The target was a START domain protein from Haloquadratum walsbyi.

Target sequence: MTTNPAFEHTPDGRKIVVGRELSVGRDIAWNLLRNTQQWTEWGPSVRAVECNQQFIDIDTTGRVQTVGGLWLPFEITSCLSYRWHWRVMKLPATGHRVDQPSTGSPREGCRVIFELPILAAWYIPVCSRALDRIESILL

Starting minibinder sequence: DDDDDEDEDEEEYRYIEYYINEFMKTVKNKKARKFLKKMLKLARKYPGNWEKAEEKLMKLYFKIAILLAEDN

Predicted starting complex, target first:
């Protein structure tokens, strides 16, 4: 497992990004990330989700349950062009995006990226584990 | 393969430590800096013990975020 966090400017400010190249089409990865029914499969910190929409969009709200059993309200603040970002407990949280692959066609590859507030650097290992799970699901 | 998990945990902690320390350099609020130091101590075991430490780290995250918002 290789984790290569780096600083990057995003629409929601300067973030720590943790990313991975995958041999899976861009749209396939994007649909996995937006599907609330699958968040528990790839999100190691997500035990359960309560949301009326299977696929998120801007202004979608709901609650996510942590591994410790706490229910935290969320709101999707952007969901456009292969990127979504949310607020959890009304604080900016992770960004999620799927970039074009470094080489080749976006039908056959992509780059999945998590964007973290710098204050949430402790979440880097969880992002790495999420990327491992995403890769496992989509292979 | 067995030894790789322990090396990965230490490497991941080094990344956490780096970013938290870089962030701390920009923080003037003394109470927030104190919570950041506590966050760093707690995160030391996080890569290998994240399920037990995550809730505490999340609570520290919220406390610090609120303090920094009050400074602005």
């Amino acid at each position: 497992m290789t984790t290569n966090p780096a600083f990057e400017h995003t629409p929601d400010g300067r973030k720590i990004v943790v990313g991975r190249e995958l041999s899976v089409g861009r749209d396939i990865a994007w649909n996995l990330l937006r599907n609330t029914q699958q968040w528990t499969e790839w999100g190691p910190s997500v035990r359960a989700v309560e949301c009326n929409q299977q696929f998120i969009d801007i202004d979608t709200t709901g609650r996510v349950q942590t591994v410790g059993g706490l229910w935290l309200p969320f709101e999707i603040t952007s969901c456009l062009s292969y990127r979504w970002h949310w607020r959890v407990m009304k604080l900016p949280a992770t960004g999620h995006r799927v970039d074009q692959p470094s080489t080749g066609s976006p039908r056959e590859g992509c780059r999945v990226i998590f964007e973290l507030p710098i204050l949430a650097a402790w979440y880097i290992p969880v992002c790495s584990r999420a990327l491992d799970r995403i890769e496992s699901i989509l292979l | 393969d067995d030894d790789d998990d322990e090396d990965e945990d230490e490497e991941e902690y080094r990344y956490i430590e780096y970013y938290i320390n870089e962030f701390m350099k920009t923080v003037k609020n003394k109470k927030a800096r104190k919570f950041l130091k506590k966050m760093l101590k707690l995160a030391r075991k996080y890569p290998g013990n994240w399920e037990k430490a995550e809730e505490k780290l999340m609570k520290l995250y919220f406390k610090i975020a609120i303090l920094l918002a009050e400074d602005n």

All structures and effects on binding described here were computed, and none has been tested by experiment.

## Mutant 1: tyrosine 46 to isoleucine

The starting sequence served as the first working design, the reference for comparison. Its Tyr46, in a loop, lay against the target's Trp122, Pro125 and Val126. Mutation to isoleucine was predicted to destabilize the complex and was not kept. Ile46 no longer reached Val126, and the binder's Glu55 and Met58 lost contact with target Leu70 and Leu72, respectively. The shorter side chain probably covered too little of this nonpolar helix face.

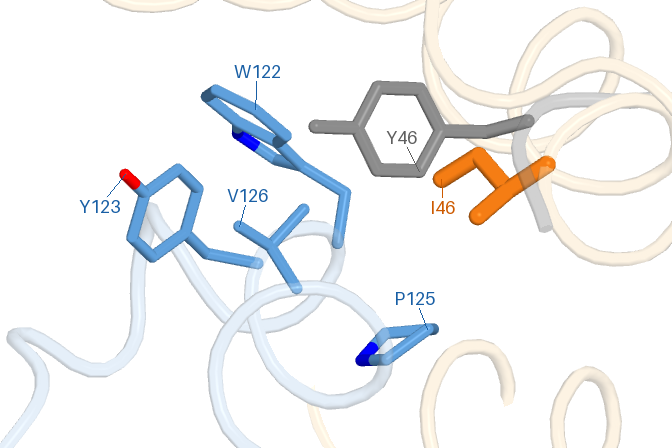
Tyrosine 46 (old side chain, gray) to isoleucine (new, orange), with target Trp122, Tyr123, Pro125 and Val126 (blue). Throughout, dashed lines are the polar contacts of just the one model drawn; the text goes by what most predictions agree on, which may be fewer bonds.

## Mutant 2: methionine 58 to phenylalanine

Met58, in the binder's third helix, touched the target's Thr66, Leu72 and Trp122. With phenylalanine here, the modeled likelihood of binding was about the same, and methionine stayed. The ring met Thr66 and Trp122 but not Leu72, suggesting that another nonpolar side chain could serve without that contact.

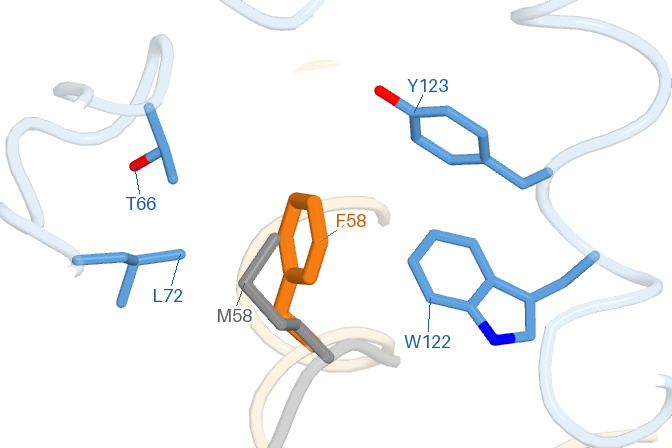
Methionine 58 to phenylalanine, with target Thr66, Leu72, Trp122 and Tyr123.

## Mutant 3: isoleucine 16 to phenylalanine

The binder's Ile16, in the first helix, nestled against target Ala121, Trp122 and Pro125. The phenylalanine mutant was far less likely to bind, by the model, and was discarded. It could not be placed reliably on the target, so its contacts were unknown. A rigid ring may have been too large for the space that isoleucine filled.

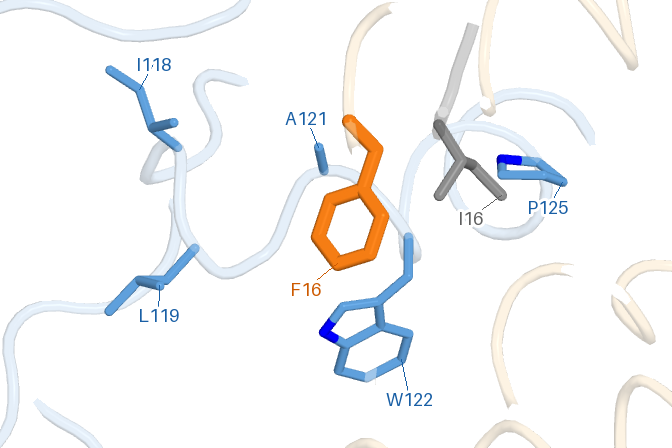
Isoleucine 16 to phenylalanine, with target Ile118, Leu119, Ala121, Trp122 and Pro125.

## Mutant 4: isoleucine 64 to glutamate

Ile64, in the binder's third helix, rested on target Leu119. Glutamate was predicted to destabilize the complex, so isoleucine was retained. Glu64 made no consistent contact, and the binder shifted: its Phe23 gained target Pro5, Phe7 and Ile16, while its Tyr19 lost a hydrogen bond to the Pro5 backbone. A charged group was probably a poor partner for the exposed leucine.

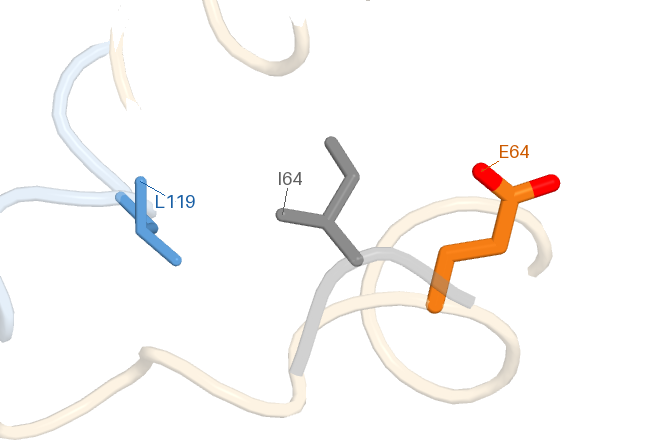
Isoleucine 64 to glutamate, with target Leu119.

## Mutant 5: tyrosine 61 to tryptophan

From the third helix, binder Tyr61 hydrogen-bonded to the backbone of target Pro92 and touched Leu119, Ala120 and Trp122. Tryptophan made binding less likely, by the model, and was not adopted. Trp61 contacted only Leu91 and Leu119, and the hydrogen bond was gone. The larger ring, which lacks a hydroxyl, apparently could not settle where tyrosine had.

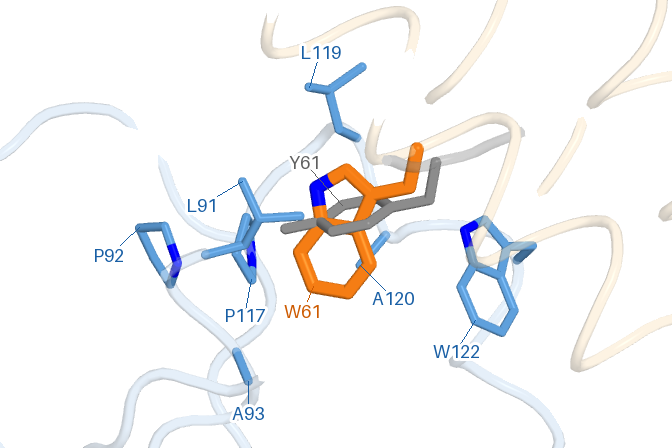
Tyrosine 61 to tryptophan, with target Leu91, Pro92, Ala93, Pro117, Leu119, Ala120 and Trp122.

## Mutant 6: glutamate 54 to aspartate

Binder Glu54, also in the third helix, lay against target Ser45 and formed a hydrogen bond with it. Shortening it to aspartate was predicted to destabilize the complex severely, and glutamate stayed. No dependable binding arrangement emerged. Because the charge was unchanged, the likely problem was reach, although aspartate's lower preference for helices may also have contributed.

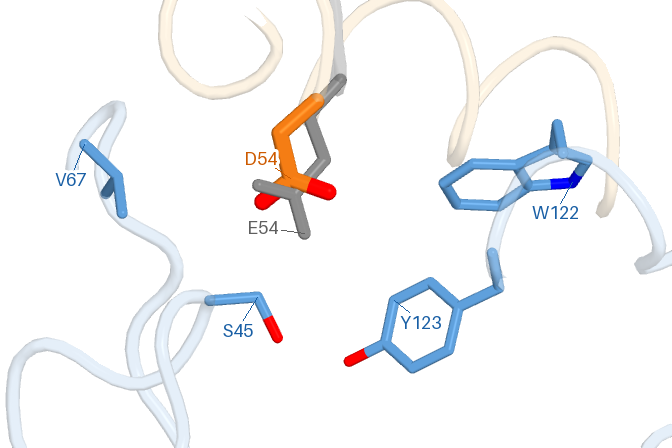
Glutamate 54 to aspartate, with target Ser45, Val67, Trp122 and Tyr123.

## Mutant 7: phenylalanine 23 to glycine

Phe23, in the binder's first helix, leaned on Ile118 and Leu119 in a target loop. Mutation to glycine was predicted to stabilize the complex, and this mutant became the working design. Gly23 only grazed those residues, but binder Tyr18 and Glu22 now met target Phe7, and binder Leu36 met Leu119. Some contacts were lost, including the salt bridge from binder Glu12 to target Arg129. Removing the ring may have let the neighboring residues settle closer to the target.

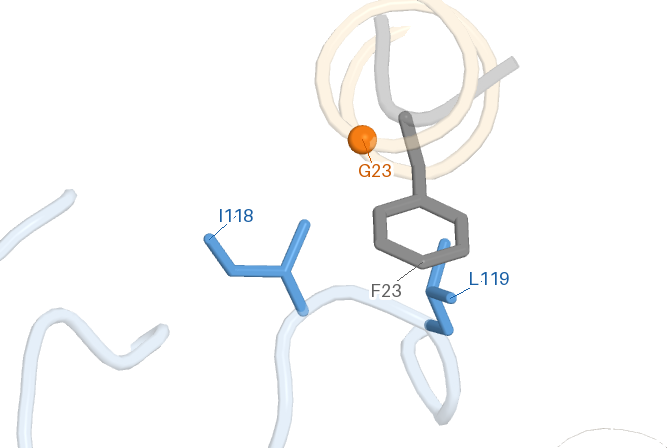
Phenylalanine 23 to glycine, with target Ile118 and Leu119.

## Mutant 8: glutamate 51 to lysine

In the new working design, Glu51 of the third helix formed a salt bridge with target Arg129. Reversing its charge with lysine left the predicted stability essentially unchanged, and the mutation was not kept. Lys51 had no persistent partner on the target. The salt bridge presumably contributed little, as is common for charge pairs exposed to water.

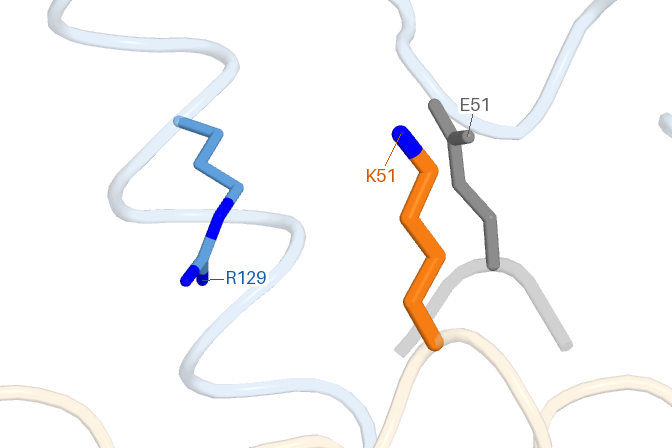
Glutamate 51 to lysine, with target Arg129.

## Mutant 9: tryptophan 50 to isoleucine

Trp50, in the binder's third helix, touched target Pro125. By the model, the isoleucine mutant was more likely to bind, and it took over as the working design, carrying Gly23 with it. Ile50 preserved the Pro125 contact. Binder Ile20 gained target Leu119 and binder Ile66 gained Leu91, while Tyr61 lost Trp122. A compact nonpolar side chain seemed sufficient beside the proline and may have allowed a better fit elsewhere.

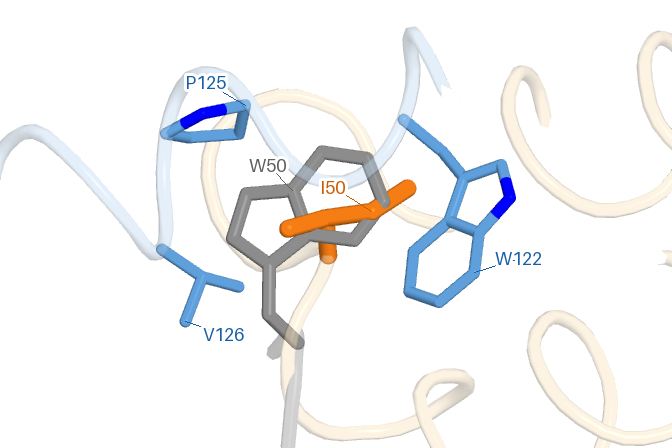
Tryptophan 50 to isoleucine, with target Trp122, Pro125 and Val126.

## Mutant 10: leucine 57 to phenylalanine

Binder Leu57, in the third helix, sat against target Trp122. Predicted stability fell with phenylalanine, so leucine remained. Phe57 still touched Trp122, and the binder's Ile50 and Tyr61 joined it there, but Tyr61 lost its hydrogen bond to target Pro92. The added bulk may have disturbed the fit around the tryptophan despite the extra contacts.

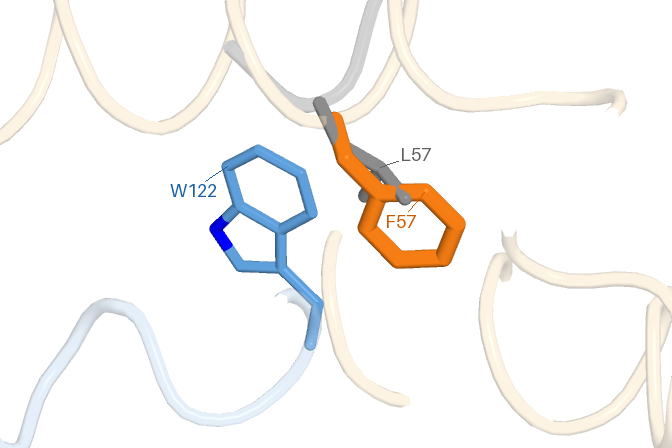
Leucine 57 to phenylalanine, with target Trp122.

## Mutant 11: glutamate 54 to isoleucine

Binder Glu54 now touched target Trp122 as well as its hydrogen-bond partner, Ser45. Isoleucine was predicted to destabilize the complex and was set aside. Ile54 contacted Val126 instead, and the hydrogen bond from binder Tyr61 to target Pro92 also disappeared. Together with the aspartate result, this suggested that the position needed both length and a polar tip to engage Ser45.

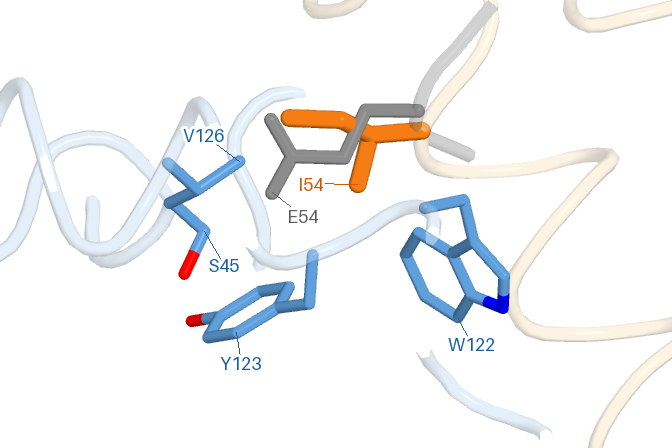
Glutamate 54 to isoleucine, with target Ser45, Trp122, Tyr123 and Val126.

## Mutant 12: glutamate 51 to lysine

Binder Glu51, still paired with target Arg129, was changed to lysine again, this time alongside Ile50. The mutant was about as likely to bind, by the model, and glutamate was retained. Lys51 only brushed Arg129, and binder Tyr61 lost its hydrogen bond to target Pro92. Neither that bond nor the salt bridge appeared essential.

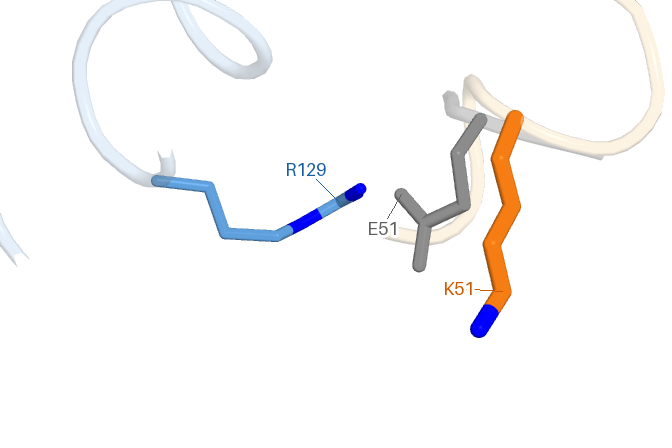
Glutamate 51 to lysine in the Ile50 design, with target Arg129.

## Mutant 13: alanine 65 to asparagine

Ala65, in the binder's third helix, contacted target Leu91. Asparagine had no appreciable effect on predicted stability and was not carried forward. Asn65 maintained the contact, though the adjacent binder Ile66 lost its own with Leu91. The site probably had enough room and access to water for a small polar group.

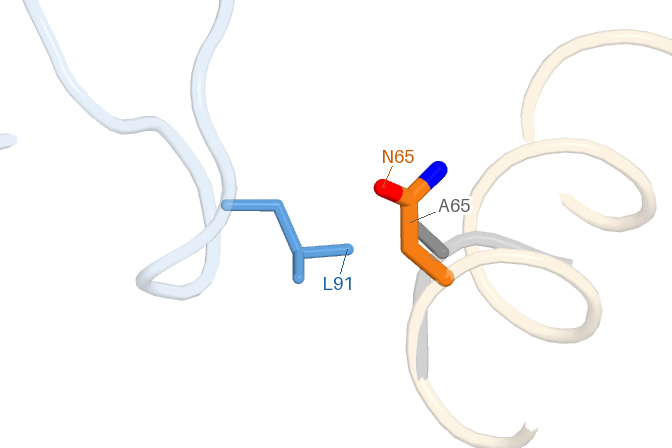
Alanine 65 to asparagine, with target Leu91.

## Mutant 14: lysine 59 to arginine

Binder Lys59, in the third helix, made only glancing contact with target Leu70. The model gave the arginine mutant about the same likelihood of binding, and lysine stayed. Arg59 was equally marginal, as might be expected when one long, positive side chain replaces another at the interface edge.

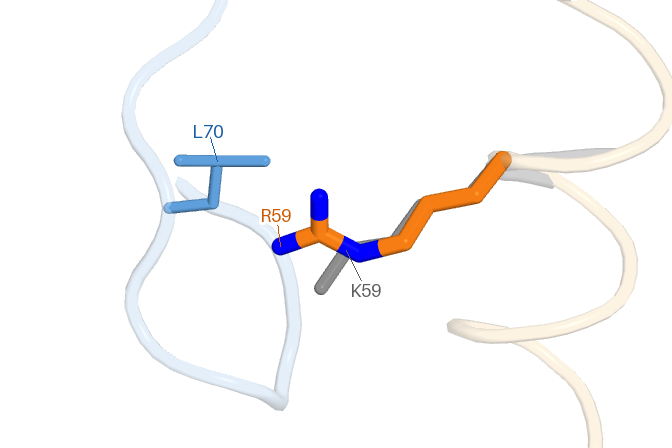
Lysine 59 to arginine, with target Leu70.

## Mutant 15: tyrosine 19 to leucine

Tyr19, in the binder's first helix, hydrogen-bonded to the backbone of target Pro5 and Ala6 and touched the target's Pro5, Phe7, Ile16, Ala121 and Ile124. Binding was less likely with leucine, by the model, and the working design was unchanged. Leu19 lost the hydrogen bonds and the contacts with Pro5 and Ile124, while binder Tyr18 and Glu22 parted from Phe7. Tyrosine probably suited this site because its ring filled the nonpolar space while its hydroxyl reached the backbone.

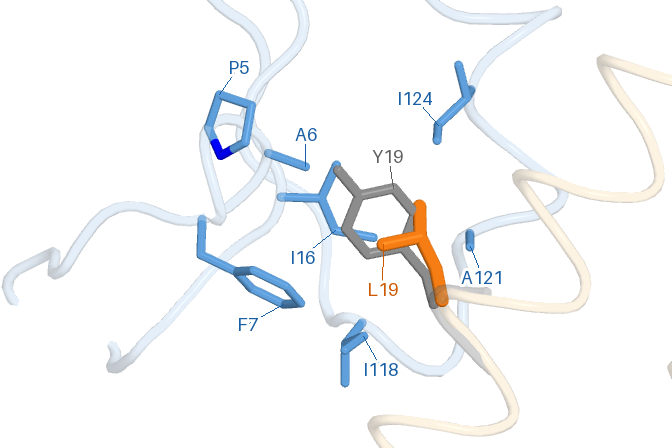
Tyrosine 19 to leucine, with target Pro5, Ala6, Phe7, Ile16, Ile118, Ala121 and Ile124.

## Mutant 16: methionine 58 to leucine

Binder Met58 still spanned target Thr66, Leu72 and Trp122. Leucine was predicted to leave the complex about as stable and was not adopted. Of those partners, Leu58 kept only Trp122, which binder Ile50 also reached, and Tyr61 lost its hydrogen bond to target Pro92. As with phenylalanine, nonpolar cover of Trp122 seemed to be enough.

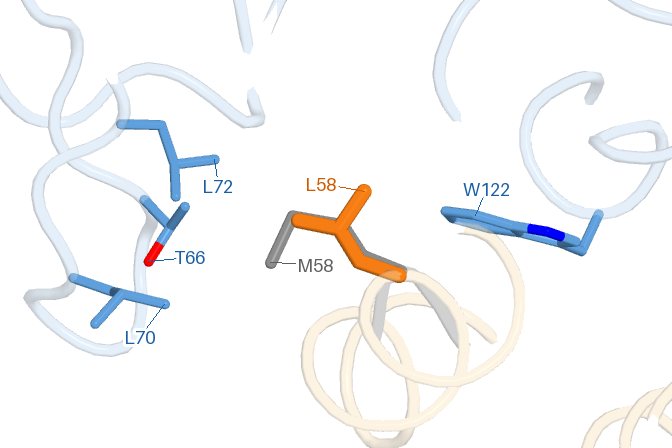
Methionine 58 to leucine, with target Thr66, Leu70, Leu72 and Trp122.

## Mutant 17: isoleucine 20 to leucine

Ile20, in the binder's first helix, lay against target Leu119 and Ala121. Exchanging it for leucine made little difference to the modeled likelihood of binding, so isoleucine remained. Leu20 kept both partners, although binder Tyr19 lost Ala121 and Ile50 gained Trp122. The two isomers apparently covered this nonpolar patch comparably.

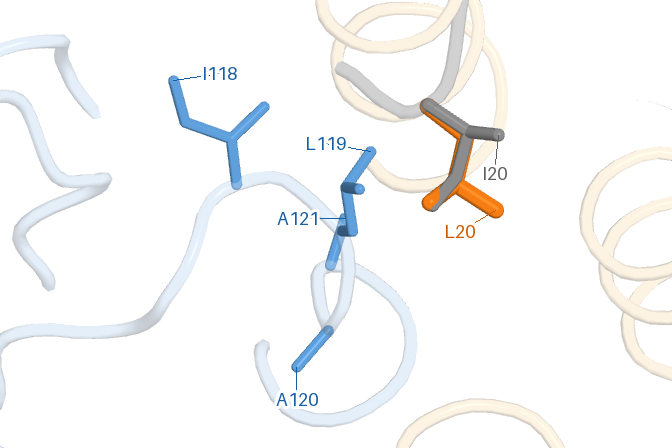
Isoleucine 20 to leucine, with target Ile118, Leu119, Ala120 and Ala121.

## Mutant 18: glutamate 22 to threonine

Binder Glu22, in the first helix, rested against target Phe7. Predicted stability held roughly level with threonine, and the mutation was not kept. Thr22 also touched Phe7, which suggested that the contact relied on the side chain's carbon atoms rather than its charge.

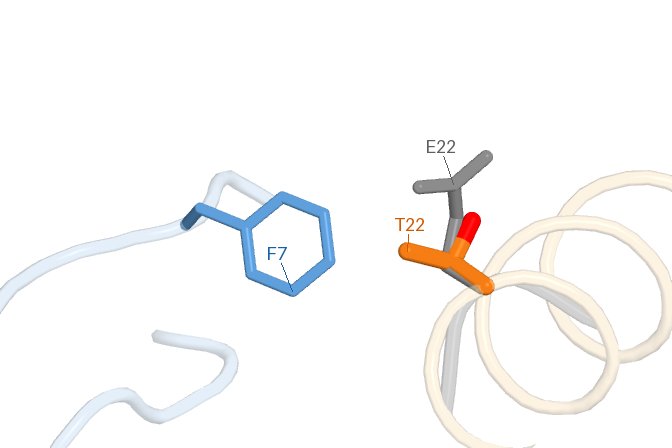
Glutamate 22 to threonine, with target Phe7.

## Mutant 19: glycine 23 to serine

Binder Gly23 lay just within reach of target Ile118 and Leu119. Mutation to serine was predicted to destabilize the complex greatly, and glycine was retained. Ser23 itself scarcely met the target. Binder Ile64 gained Leu119, but Tyr18 lost target Phe7, and Ile20 lost both Leu119 and Ala121. Since glycine also outperformed phenylalanine, the closer fit may have left no room for a side chain, though the contacts did not fully explain so large an effect.

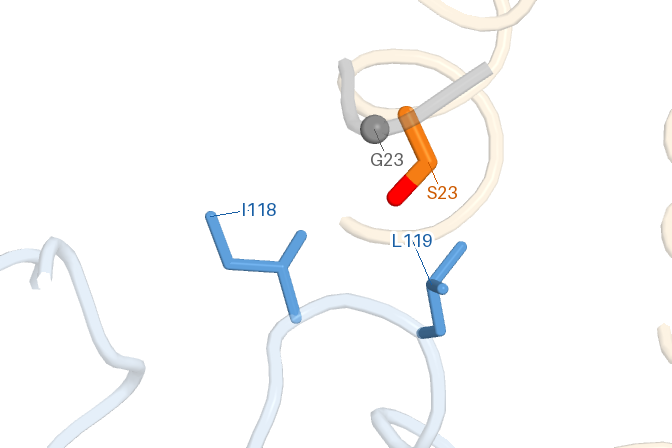
Glycine 23 to serine, with target Ile118 and Leu119.

## Final design and target preferences

The best design was mutant 9, which combined phenylalanine 23 to glycine with tryptophan 50 to isoleucine. By the model, it was far more likely to bind than the starting design, and its interface was predicted with confidence.

Final sequence: DDDDDEDEDEEEYRYIEYYINEGMKTVKNKKARKFLKKMLKLARKYPGNIEKAEEKLMKLYFKIAILLAEDN

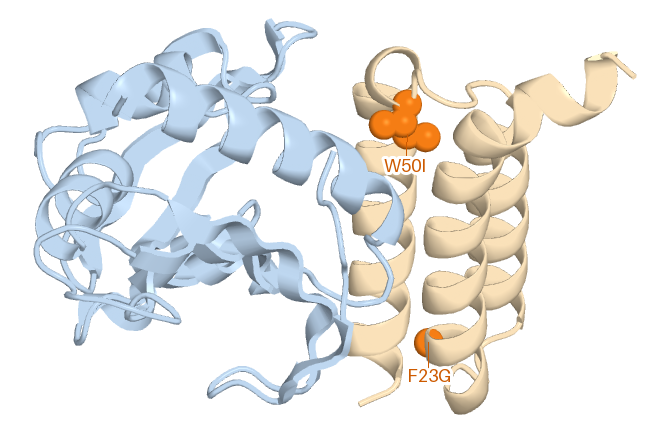
The whole final complex, with the target in pale blue, the binder in pale orange and the side chains that differ from the start as orange spheres.

The predictions favored close nonpolar coverage of the target from Leu119 to Val126, especially around Trp122. Moderately sized aliphatic side chains suited binder positions 16, 50 and 57, where aromatic rings fared worse, and glycine was preferred at 23. On the starting design, tyrosine was also favored over isoleucine at 46, and isoleucine over glutamate at 64, beside target Leu119.

Three binder residues combined packing with hydrogen bonds and fared better than every replacement tried: Tyr19 at the backbone of target Pro5 and Ala6, Glu54 at Ser45, and Tyr61 at the Pro92 backbone. Binder positions 20 and 58 accepted other nonpolar side chains, and 22, 51, 59 and 65 tolerated the substitutions tested. For this target, the predictions argued against adding bulk at 16, 57 or 61, placing a side chain at 23, introducing a negative charge at 64, or giving up the long, polar-tipped side chains at 19 and 54.